Editing an antibody Fv against the copper chaperone CopZ

A tyrosine near the C-terminus of CopZ stands out as the only aromatic residue in a stretch rich in acidic side chains. CopZ, a small protein that delivers copper within the cell, is the target here.

Target sequence: MEKAILKVEGMSCSHCEKAVKNAAGSIDGVKSVEVDLSAKTVTVEYDPNAASLDAICDAIEDQGYDVERP

Starting Fv: VH: QVQLVQSGGGVVQPRRSLRLSCAASGFTFSDSLMHWVRQAPGKGLEWVAVIGLDGSEKYYADSVKGRFTVSRDNSKNTLYLQMNSLRAEDTSVYYCAREETPTGSIYANPRGLDTWGQGTLVTVSS VL: QPVLTQPPSASGSPGQRVTISCSGSSSNIGKQRVNWYQQLPGTAPKLLIYSNNRRPSGVPDRFSGSKSGTSASLAISGLQSEDEAVYYCAAKEGFGSAYIVFGGGTKLTVL

Modelled complex:
Amino acid sequence: MEKAILKVEGMSCSHCEKAVKNAAGSIDGVKSVEVDLSAKTVTVEYDPNAASLDAICDAIEDQGYDVERP
Amino acid sequence: QVQLVQSGGGVVQPRRSLRLSCAASGFTFSDSLMHWVRQAPGKGLEWVAVIGLDGSEKYYADSVKGRFTVSRDNSKNTLYLQMNSLRAEDTSVYYCAREETPTGSIYANPRGLDTWGQGTLVTVSS
Amino acid sequence: QPVLTQPPSASGSPGQRVTISCSGSSSNIGKQRVNWYQQLPGTAPKLLIYSNNRRPSGVPDRFSGSKSGTSASLAISGLQSEDEAVYYCAAKEGFGSAYIVFGGGTKLTVL
Repeated sequence: MEKAILKVEGMSCSHCEKAVKNAAGSIDGVKSVEVDLSAKTVTVEYDPNAASLDAICDAIEDQGYDVERP
Repeated sequence: QVQLVQSGGGVVQPRRSLRLSCAASGFTFSDSLMHWVRQAPGKGLEWVAVIGLDGSEKYYADSVKGRFTVSRDNSKNTLYLQMNSLRAEDTSVYYCAREETPTGSIYANPRGLDTWGQGTLVTVSS
Repeated sequence: QPVLTQPPSASGSPGQRVTISCSGSSSNIGKQRVNWYQQLPGTAPKLLIYSNNRRPSGVPDRFSGSKSGTSASLAISGLQSEDEAVYYCAAKEGFGSAYIVFGGGTKLTVL
């Protein structure tokens, strides 16, 4: 299991947290997704053998947010 | 039918001002980001400015910052570009363009400029 | 000088496949999504590809996009005479930026 903290721009409302959790959490190998709206971060815990960080970032970006990739 | 119709171009002397207009129809104007993009004769595209849904967020290319002002009137479905202190290098065809946004933020992930106006020529000549 | 570098020209015969490259940096293409625009002679640009490899409605599937590292590529298969145009790549210049940068454009000639 790996843990990544992603900076995410555009999360301005309460619906944003649910959209991001659903998008990132639907990827096989993602164990948890935590959103901090005030810090503009998304914390993901995932199995790197089952999921890639790029795929997780792509899923968040598909919802219209911008993600700073490490 | 989604459409952007531009007006307001012309020939002006350096250091003078001009205002461009871009009238929108066929979509909910207030739900879209709006951009200005210019193209000097025989040259490529240069992004100029973006304005957010309610007009409060704006951002400009360095080449025009402090001289150009983008604005919108959502009650009239119209985008504007006020161009002050014009220079010869501002000579271009100016395009307005729409960008759909699921977030409403000018700083989020752009989905591309999916509708463009026909272009308006501005010539700055002494 | 454009921030994104494209070859100034490309050519192909009808039915052939042509690719147009777009080279950028880690702050734009490396970490941001790439869009492509087609500009037919005497007309406004048209969105051709967005989000690296997606096609808007009405764009034929013979147009495809890809990106790898700090470079992107537009491929046109089954080349047709109406594909003669200038093609521009575009991307944001940084995370959380509103600033869009364009390539210099590639003029495609269909022989």

Every structure and binding effect described here is predicted by computation, not measured. Binder residues are labelled heavy or light and numbered sequentially along each chain; residues without a chain label belong to the target. Each step edits the baseline, the best design so far. The first baseline is the starting Fv, which has no reliable modelled placement on CopZ.

Step 1. The edits are heavy Leu33 to Phe in CDR-H1, heavy Gly104 to Glu in CDR-H3 and light Gly96 to Lys in CDR-L3. The variant ranks lower and is dropped. It gains an aromatic ring and trades flexible glycines for charged residues, but neither design docks convincingly, so no contact explains the difference.

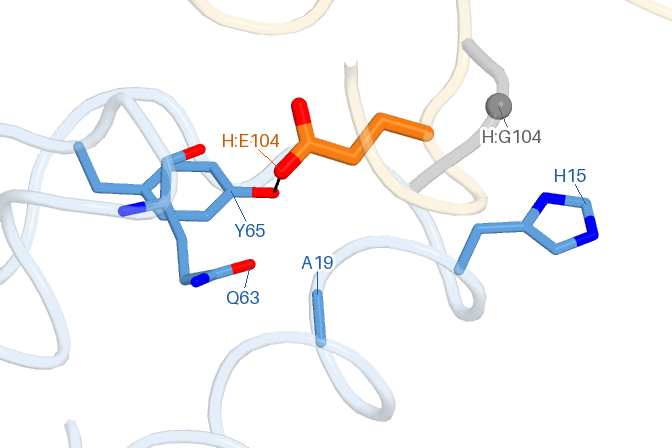
Heavy Gly104 to Glu, with the old binder overlaid on the new pose, showing the old residue in gray, the new in orange and target His15, Ala19, Gln63 and Tyr65 in blue. These views use one predicted model apiece and draw its polar contacts as dashes; the text goes by what most predictions agree on, which may be fewer bonds.

Step 2. Heavy Pro102 to Ile and heavy Asn109 to Asp, both in CDR-H3, accompany light Lys31 to Arg in CDR-L1. Predicted binding is weaker, and the baseline stays. The heavy edits remove a backbone constraint and add a negative charge, but with the placement still uncertain, the cause is unknown.

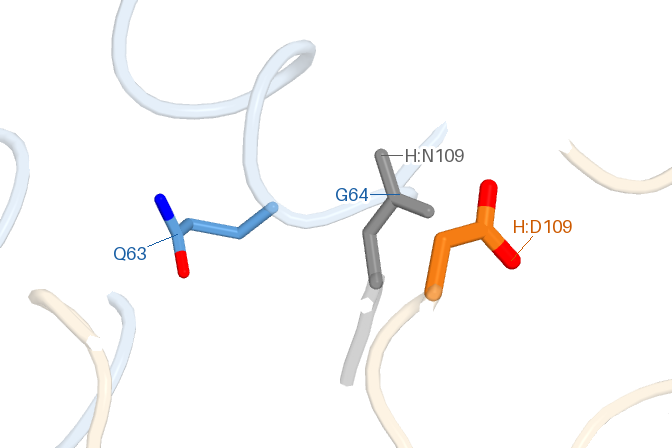
Heavy Asn109 to Asp with target Gln63 and Gly64, the old binder overlaid on the new pose.

Step 3. This step combines heavy Ala108 to Thr in CDR-H3, light Lys31 to Leu and light Phe95 to Tyr in CDR-L3. The set is expected to hurt and is not kept. It adds hydroxyl groups and removes a positive charge, again without yielding an interface reliable enough to interpret.

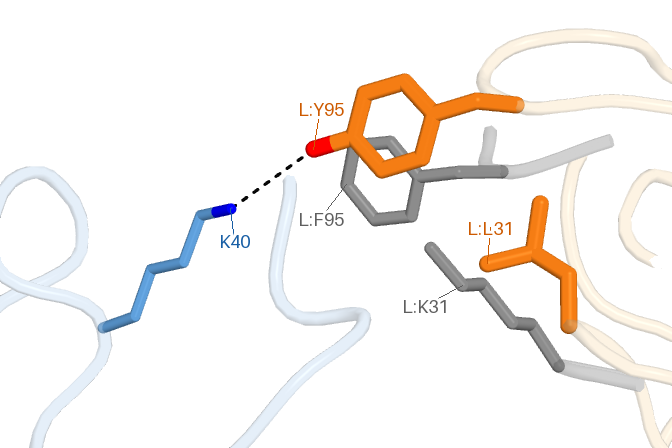
Light Phe95 to Tyr and light Lys31 to Leu with target Lys40, the old binder overlaid on the new pose.

Step 4. Heavy Leu53 to Val in CDR-H2 joins light Lys31 to Arg and light Gln32 to Arg in CDR-L1. This variant ranks below the starting Fv, which remains the baseline. Although CopZ is acidic, the added positive charge does not settle the Fv on any one site.

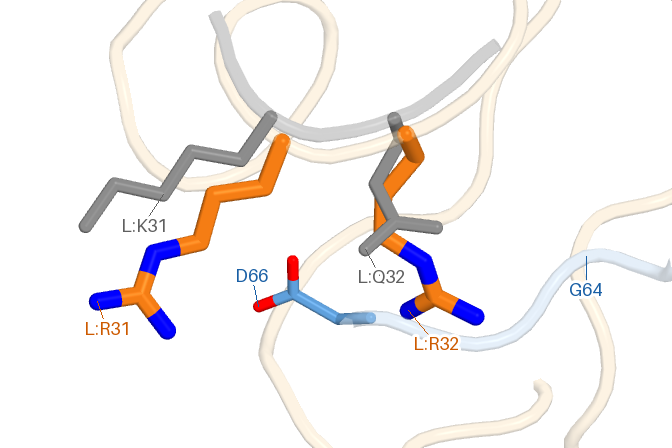
Light Lys31 to Arg and light Gln32 to Arg with target Gly64 and Asp66, the old binder overlaid on the new pose.

Step 5. The edits are heavy Gly104 to Glu, heavy Asn109 to His and light Gly96 to Asn. The variant is predicted to bind more tightly and becomes the baseline. The Fv now takes a defined position, in which light Asn96 rests against Glu9 and forms a backbone hydrogen bond with Asp66. Both are strand residues of the target. Heavy Glu104 and heavy His109 make no persistent contact, so any contribution from them may come through the shape of CDR-H3. No single edit can be credited, and heavy Glu104 also appears in the lower-ranked variant of step 1.

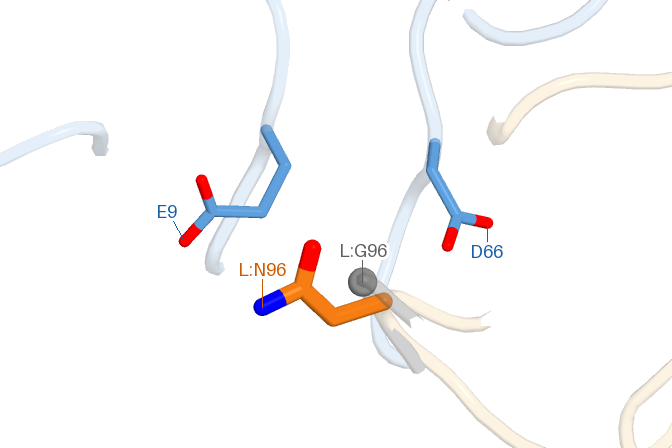
Light Gly96 to Asn with target Glu9 and Asp66.

Step 6. Within CDR-H3, the edits are heavy Thr103 to Val, heavy Ser105 to Gln and heavy Tyr107 to Asn. The modelled interface deteriorates sharply, and the baseline stands. In the baseline, heavy Thr103 lies against Gly64 and Tyr65 and hydrogen bonds to the Gly64 backbone, heavy Ser105 grazes Gly64, and heavy Tyr107 covers Asp66. Valine has the shape of threonine without its hydroxyl, and asparagine lacks the broad face of tyrosine. Either loss could help explain why the variant has no defined placement.

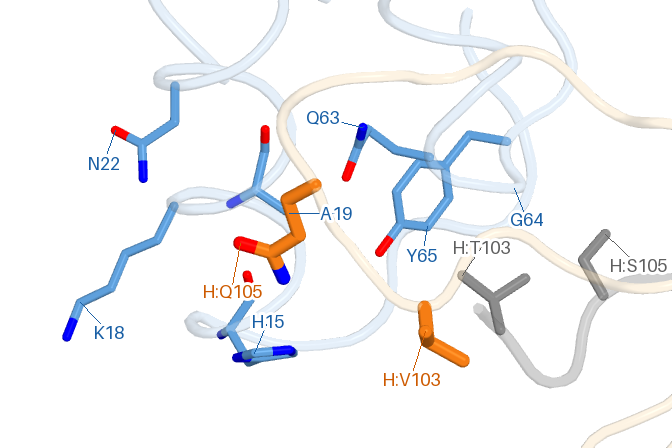
Heavy Ser105 to Gln and heavy Thr103 to Val, overlaid on the baseline pose, with target residues including Gln63, Gly64 and Tyr65.

Step 7. Heavy Thr103 to Leu is combined with heavy Tyr107 to Asn and light Asn96 to His. Predicted binding is much weaker, so the edits are discarded. The Fv again fails to dock reliably. Leucine cannot offer a side-chain hydrogen bond to Gly64, the ring over Asp66 is gone, and a bulkier residue replaces the one facing Glu9. The overlap with step 6 points toward heavy Thr103 and heavy Tyr107 without separating their effects.

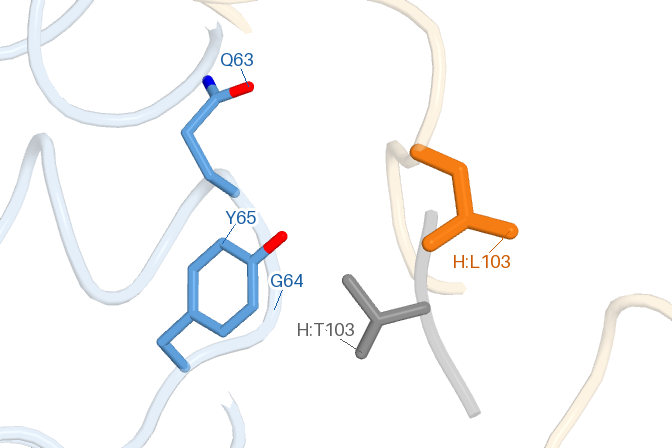
Heavy Thr103 to Leu, overlaid on the baseline pose, with target Gln63, Gly64 and Tyr65.

Step 8. Light Asn96 to Lys and light Ser97 to Thr alter neighbouring positions in CDR-L3. The modelled interface improves, and both edits carry forward. Light Lys96 keeps the packing against Glu9 and the backbone hydrogen bond with Asp66, and adds a salt bridge to Glu9. That pairing plausibly outweighs the nearby positive charge of Lys40. Light Thr97 only brushes Asp66, as the serine does, while light Lys31 gains a backbone hydrogen bond with Arg69. Since light Lys96 also features in step 1, its value appears to depend on the surrounding sequence.

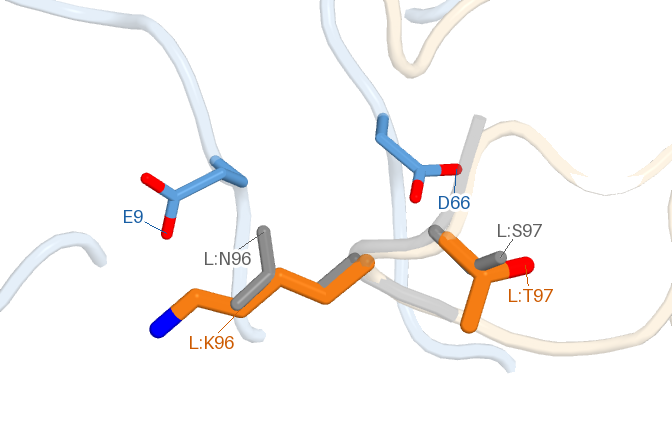
Light Asn96 to Lys and light Ser97 to Thr with target Glu9 and Asp66.

Step 9. The edits, all in CDR-H3, are heavy Pro102 to Val, heavy Ser105 to Thr and heavy His109 to Asn. The variant ranks far lower and is set aside. Heavy Pro102 sits against Gln63 and Gly64 in the baseline, where heavy Ser105 makes only glancing contact and heavy His109 makes none that lasts. The variant has no dependable position on the target. Removing the proline may loosen the loop, although the step also reverses one of the edits present when the pose first appears.

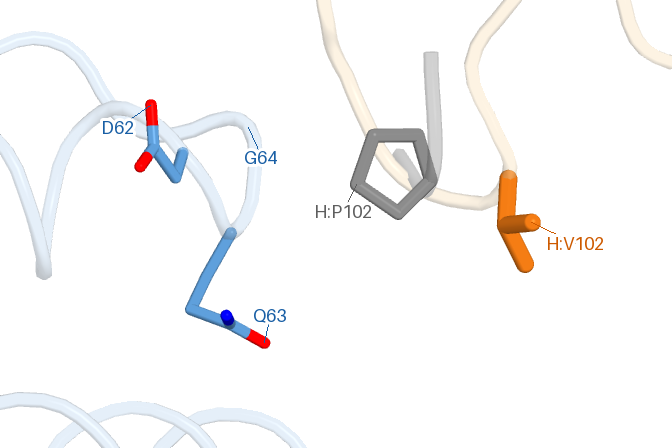
Heavy Pro102 to Val, overlaid on the baseline pose, with target Asp62, Gln63 and Gly64.

Step 10. Heavy Thr103 to Gly and heavy Pro110 to Arg in CDR-H3 come with light Lys31 to Ser. Together they are expected to hurt substantially, and the baseline is unchanged. The Fv still docks, but heavy Gly103 merely skims Gln63 and Gly64, without the threonine's hydrogen bond. Heavy Arg110 loses the proline's packing against Asp62 and forms no lasting contact, despite its complementary charge. Light Ser31 gives up the hydrogen bond and close packing with Arg69.

Other contacts shift too: heavy Pro102 leaves Gly64, heavy Tyr107 leaves Asp66 and heavy Ala108 leaves Tyr65. New hydrogen bonds from heavy His109 to the Glu61 backbone and from light Arg33 to the Asp58 backbone apparently do not compensate.

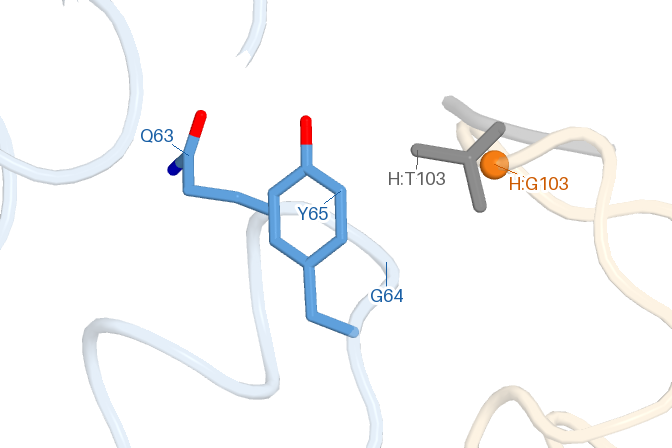
Heavy Thr103 to Gly with target Gln63, Gly64 and Tyr65.

Step 11. This step makes heavy Pro102 to Ala, heavy Ser105 to Gln and light Phe95 to Arg. The variant is predicted to bind far more weakly and is rejected. In the baseline, light Phe95 spans the target's strands, touching Lys7, Glu9, Asp66, Val67 and Glu68. Arginine might seem suited to the acids, but it replaces a rigid, nonpolar ring and could repel Lys7. The heavy edits also disturb the loop beside Gly64, so the loss of a defined placement cannot be assigned to one edit.

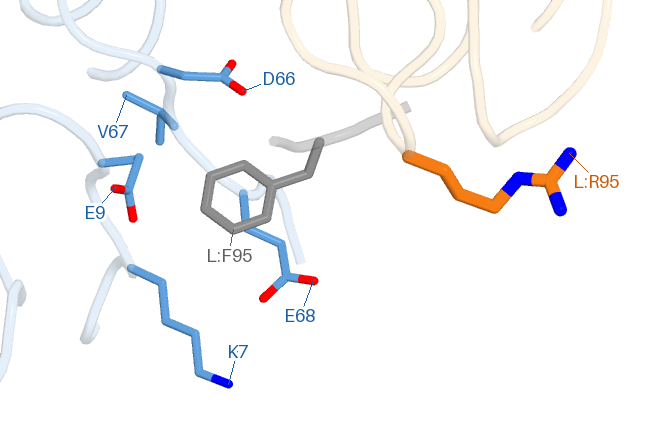
Light Phe95 to Arg, overlaid on the baseline pose, with target Lys7, Glu9, Asp66, Val67 and Glu68.

Step 12. Heavy Tyr107 to Arg accompanies light Arg33 to Tyr in CDR-L1 and light Lys96 to Asn. The result ranks well below the baseline and is dropped. Light Arg33 in the baseline forms salt bridges with Asp58, Glu61 and Asp62 on the target's helix, despite lying near Arg69. Tyrosine cannot supply that charge. The variant also surrenders the lysine that pairs with Glu9 and the ring over Asp66, and no longer docks reliably. Light Asn96 supports a pose in step 5, so the other edits are the likelier cause.

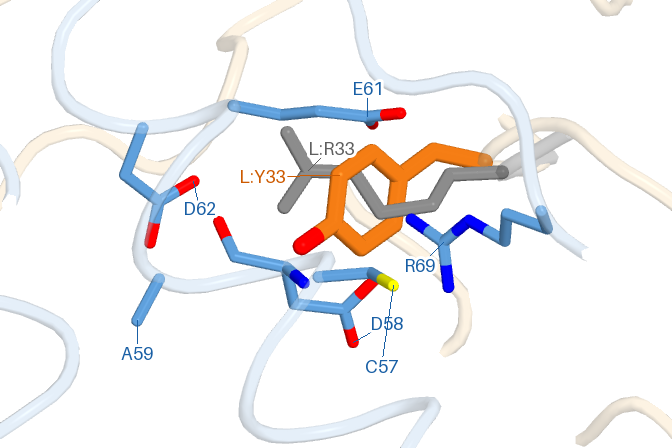
Light Arg33 to Tyr, overlaid on the baseline pose, with target residues including Asp58, Glu61, Asp62 and Arg69.

Step 13. The edits are heavy Pro102 to Leu, heavy Tyr107 to Lys and light Phe95 to Tyr. Predicted binding weakens greatly, and none is kept. No reliable placement remains. The proline beside Gln63 and Gly64 is removed, and the ring spanning the strands gains a hydroxyl that may not fit. Asparagine, arginine and lysine at heavy position 107 all occur in much lower-ranked variants, suggesting that aromatic packing matters more there than charge, though other edits always accompany them.

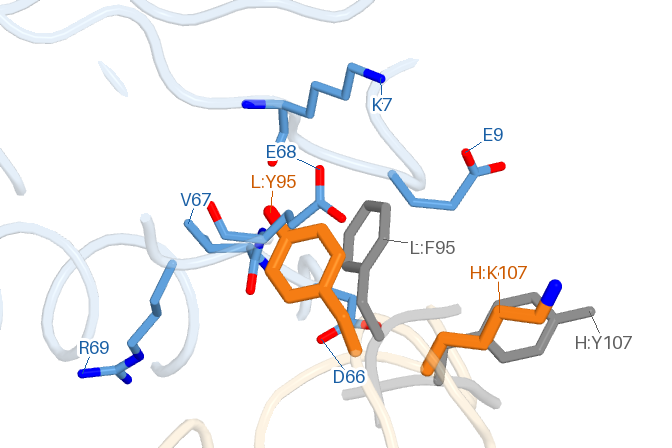
Light Phe95 to Tyr and heavy Tyr107 to Lys, overlaid on the baseline pose, with target residues including Lys7, Glu9 and Asp66.

Step 14. Heavy Leu33 to Phe is combined with heavy Glu99 to Gln and heavy Ser105 to Thr, the latter pair in CDR-H3. The variant ranks higher and becomes the baseline. Where the serine only grazes Gly64, heavy Thr105 nestles against Gly10 and Tyr65. Heavy Glu104 now contacts Gly64 and Tyr65 and forms a hydrogen bond with Gly64, backbone to backbone. In exchange, heavy Pro102 leaves Gln63 and Gly64, and heavy Thr103 loses its hydrogen bond.

Heavy positions 33 and 99 have no steady target contact before or after, though removing a negative charge may suit this acidic surface. Heavy Phe33 and heavy Thr105 each appear in a lower-ranked variant, in steps 1 and 9 respectively, so the gain is best attributed to the combination.

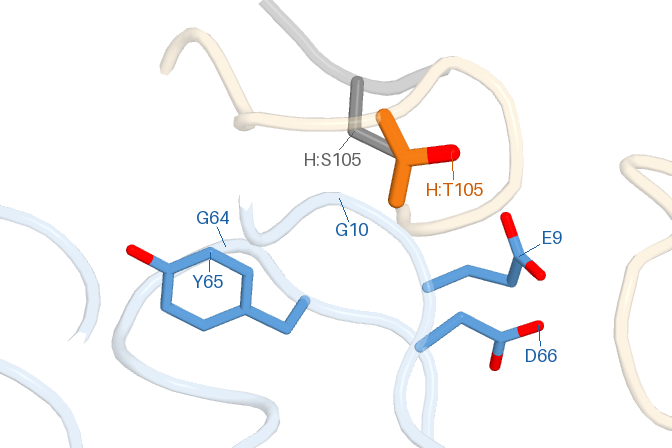
Heavy Ser105 to Thr with target Glu9, Gly10, Gly64, Tyr65 and Asp66.

Step 15. The edits are heavy Glu104 to Ser and light Phe95 to Leu. The modelled interface deteriorates severely, and the baseline is retained. Serine could in principle keep the backbone hydrogen bond with Gly64, but offers less surface to Gly10, Gly64 and Tyr65. Leucine remains nonpolar but lacks the flat ring that reaches from Lys7 to Glu68. Either change could account for the loss of a defined pose.

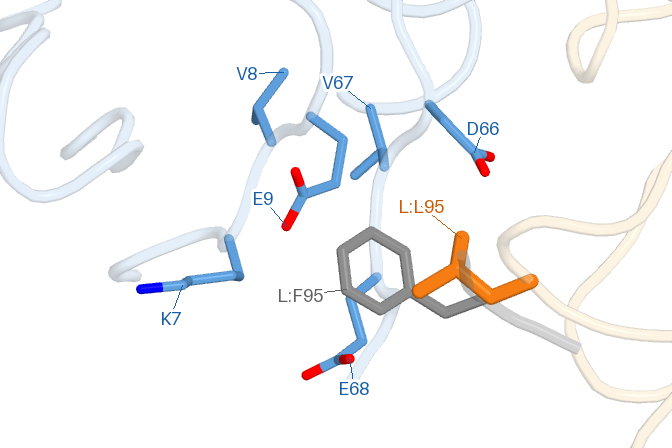
Light Phe95 to Leu, overlaid on the baseline pose, with target Lys7, Val8, Glu9, Asp66, Val67 and Glu68.

The design from step 14 is the best overall. It ranks far above the starting Fv and has a confidently predicted interface. It carries heavy Phe33, Gln99, Glu104, Thr105 and His109, together with light Lys96 and Thr97.

Final Fv: VH: QVQLVQSGGGVVQPRRSLRLSCAASGFTFSDSFMHWVRQAPGKGLEWVAVIGLDGSEKYYADSVKGRFTVSRDNSKNTLYLQMNSLRAEDTSVYYCARQETPTETIYAHPRGLDTWGQGTLVTVSS VL: QPVLTQPPSASGSPGQRVTISCSGSSSNIGKQRVNWYQQLPGTAPKLLIYSNNRRPSGVPDRFSGSKSGTSASLAISGLQSEDEAVYYCAAKEGFKTAYIVFGGGTKLTVL

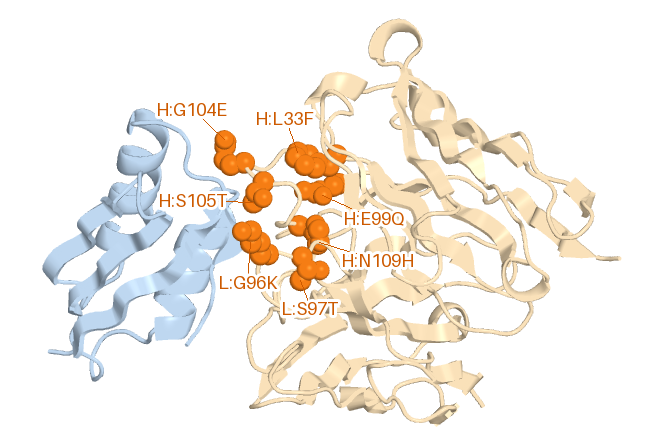
The final complex, with CopZ in pale blue, the Fv in pale orange and side chains that differ from the start as orange spheres.

The predictions favor a binder that places positive charges directly against the acids of CopZ. Light Arg33 meets Asp58, Glu61 and Asp62, and light Lys96 meets Glu9. Light Arg54 and light Lys92, neither of which is edited, pair with Asp62 and Asp66 respectively. At the edge of the site, light Lys31 contributes packing and a backbone hydrogen bond with Arg69.

Over the strands, the predictions favor aromatic rings: light Phe95 across Lys7, Glu9 and Asp66 to Glu68, and heavy Tyr107 against Glu9 and Asp66. Around Gly10, Gly64 and Tyr65, they favor the close fit of heavy Thr103, Glu104 and Thr105, with a backbone hydrogen bond to Gly64.

They disfavor replacing either ring, even with a positive residue, as well as removing light Arg33 or altering heavy Pro102 or heavy Thr103. Because every step combines edits, these preferences are inferred from groups of changes and do not establish the effect of any residue alone.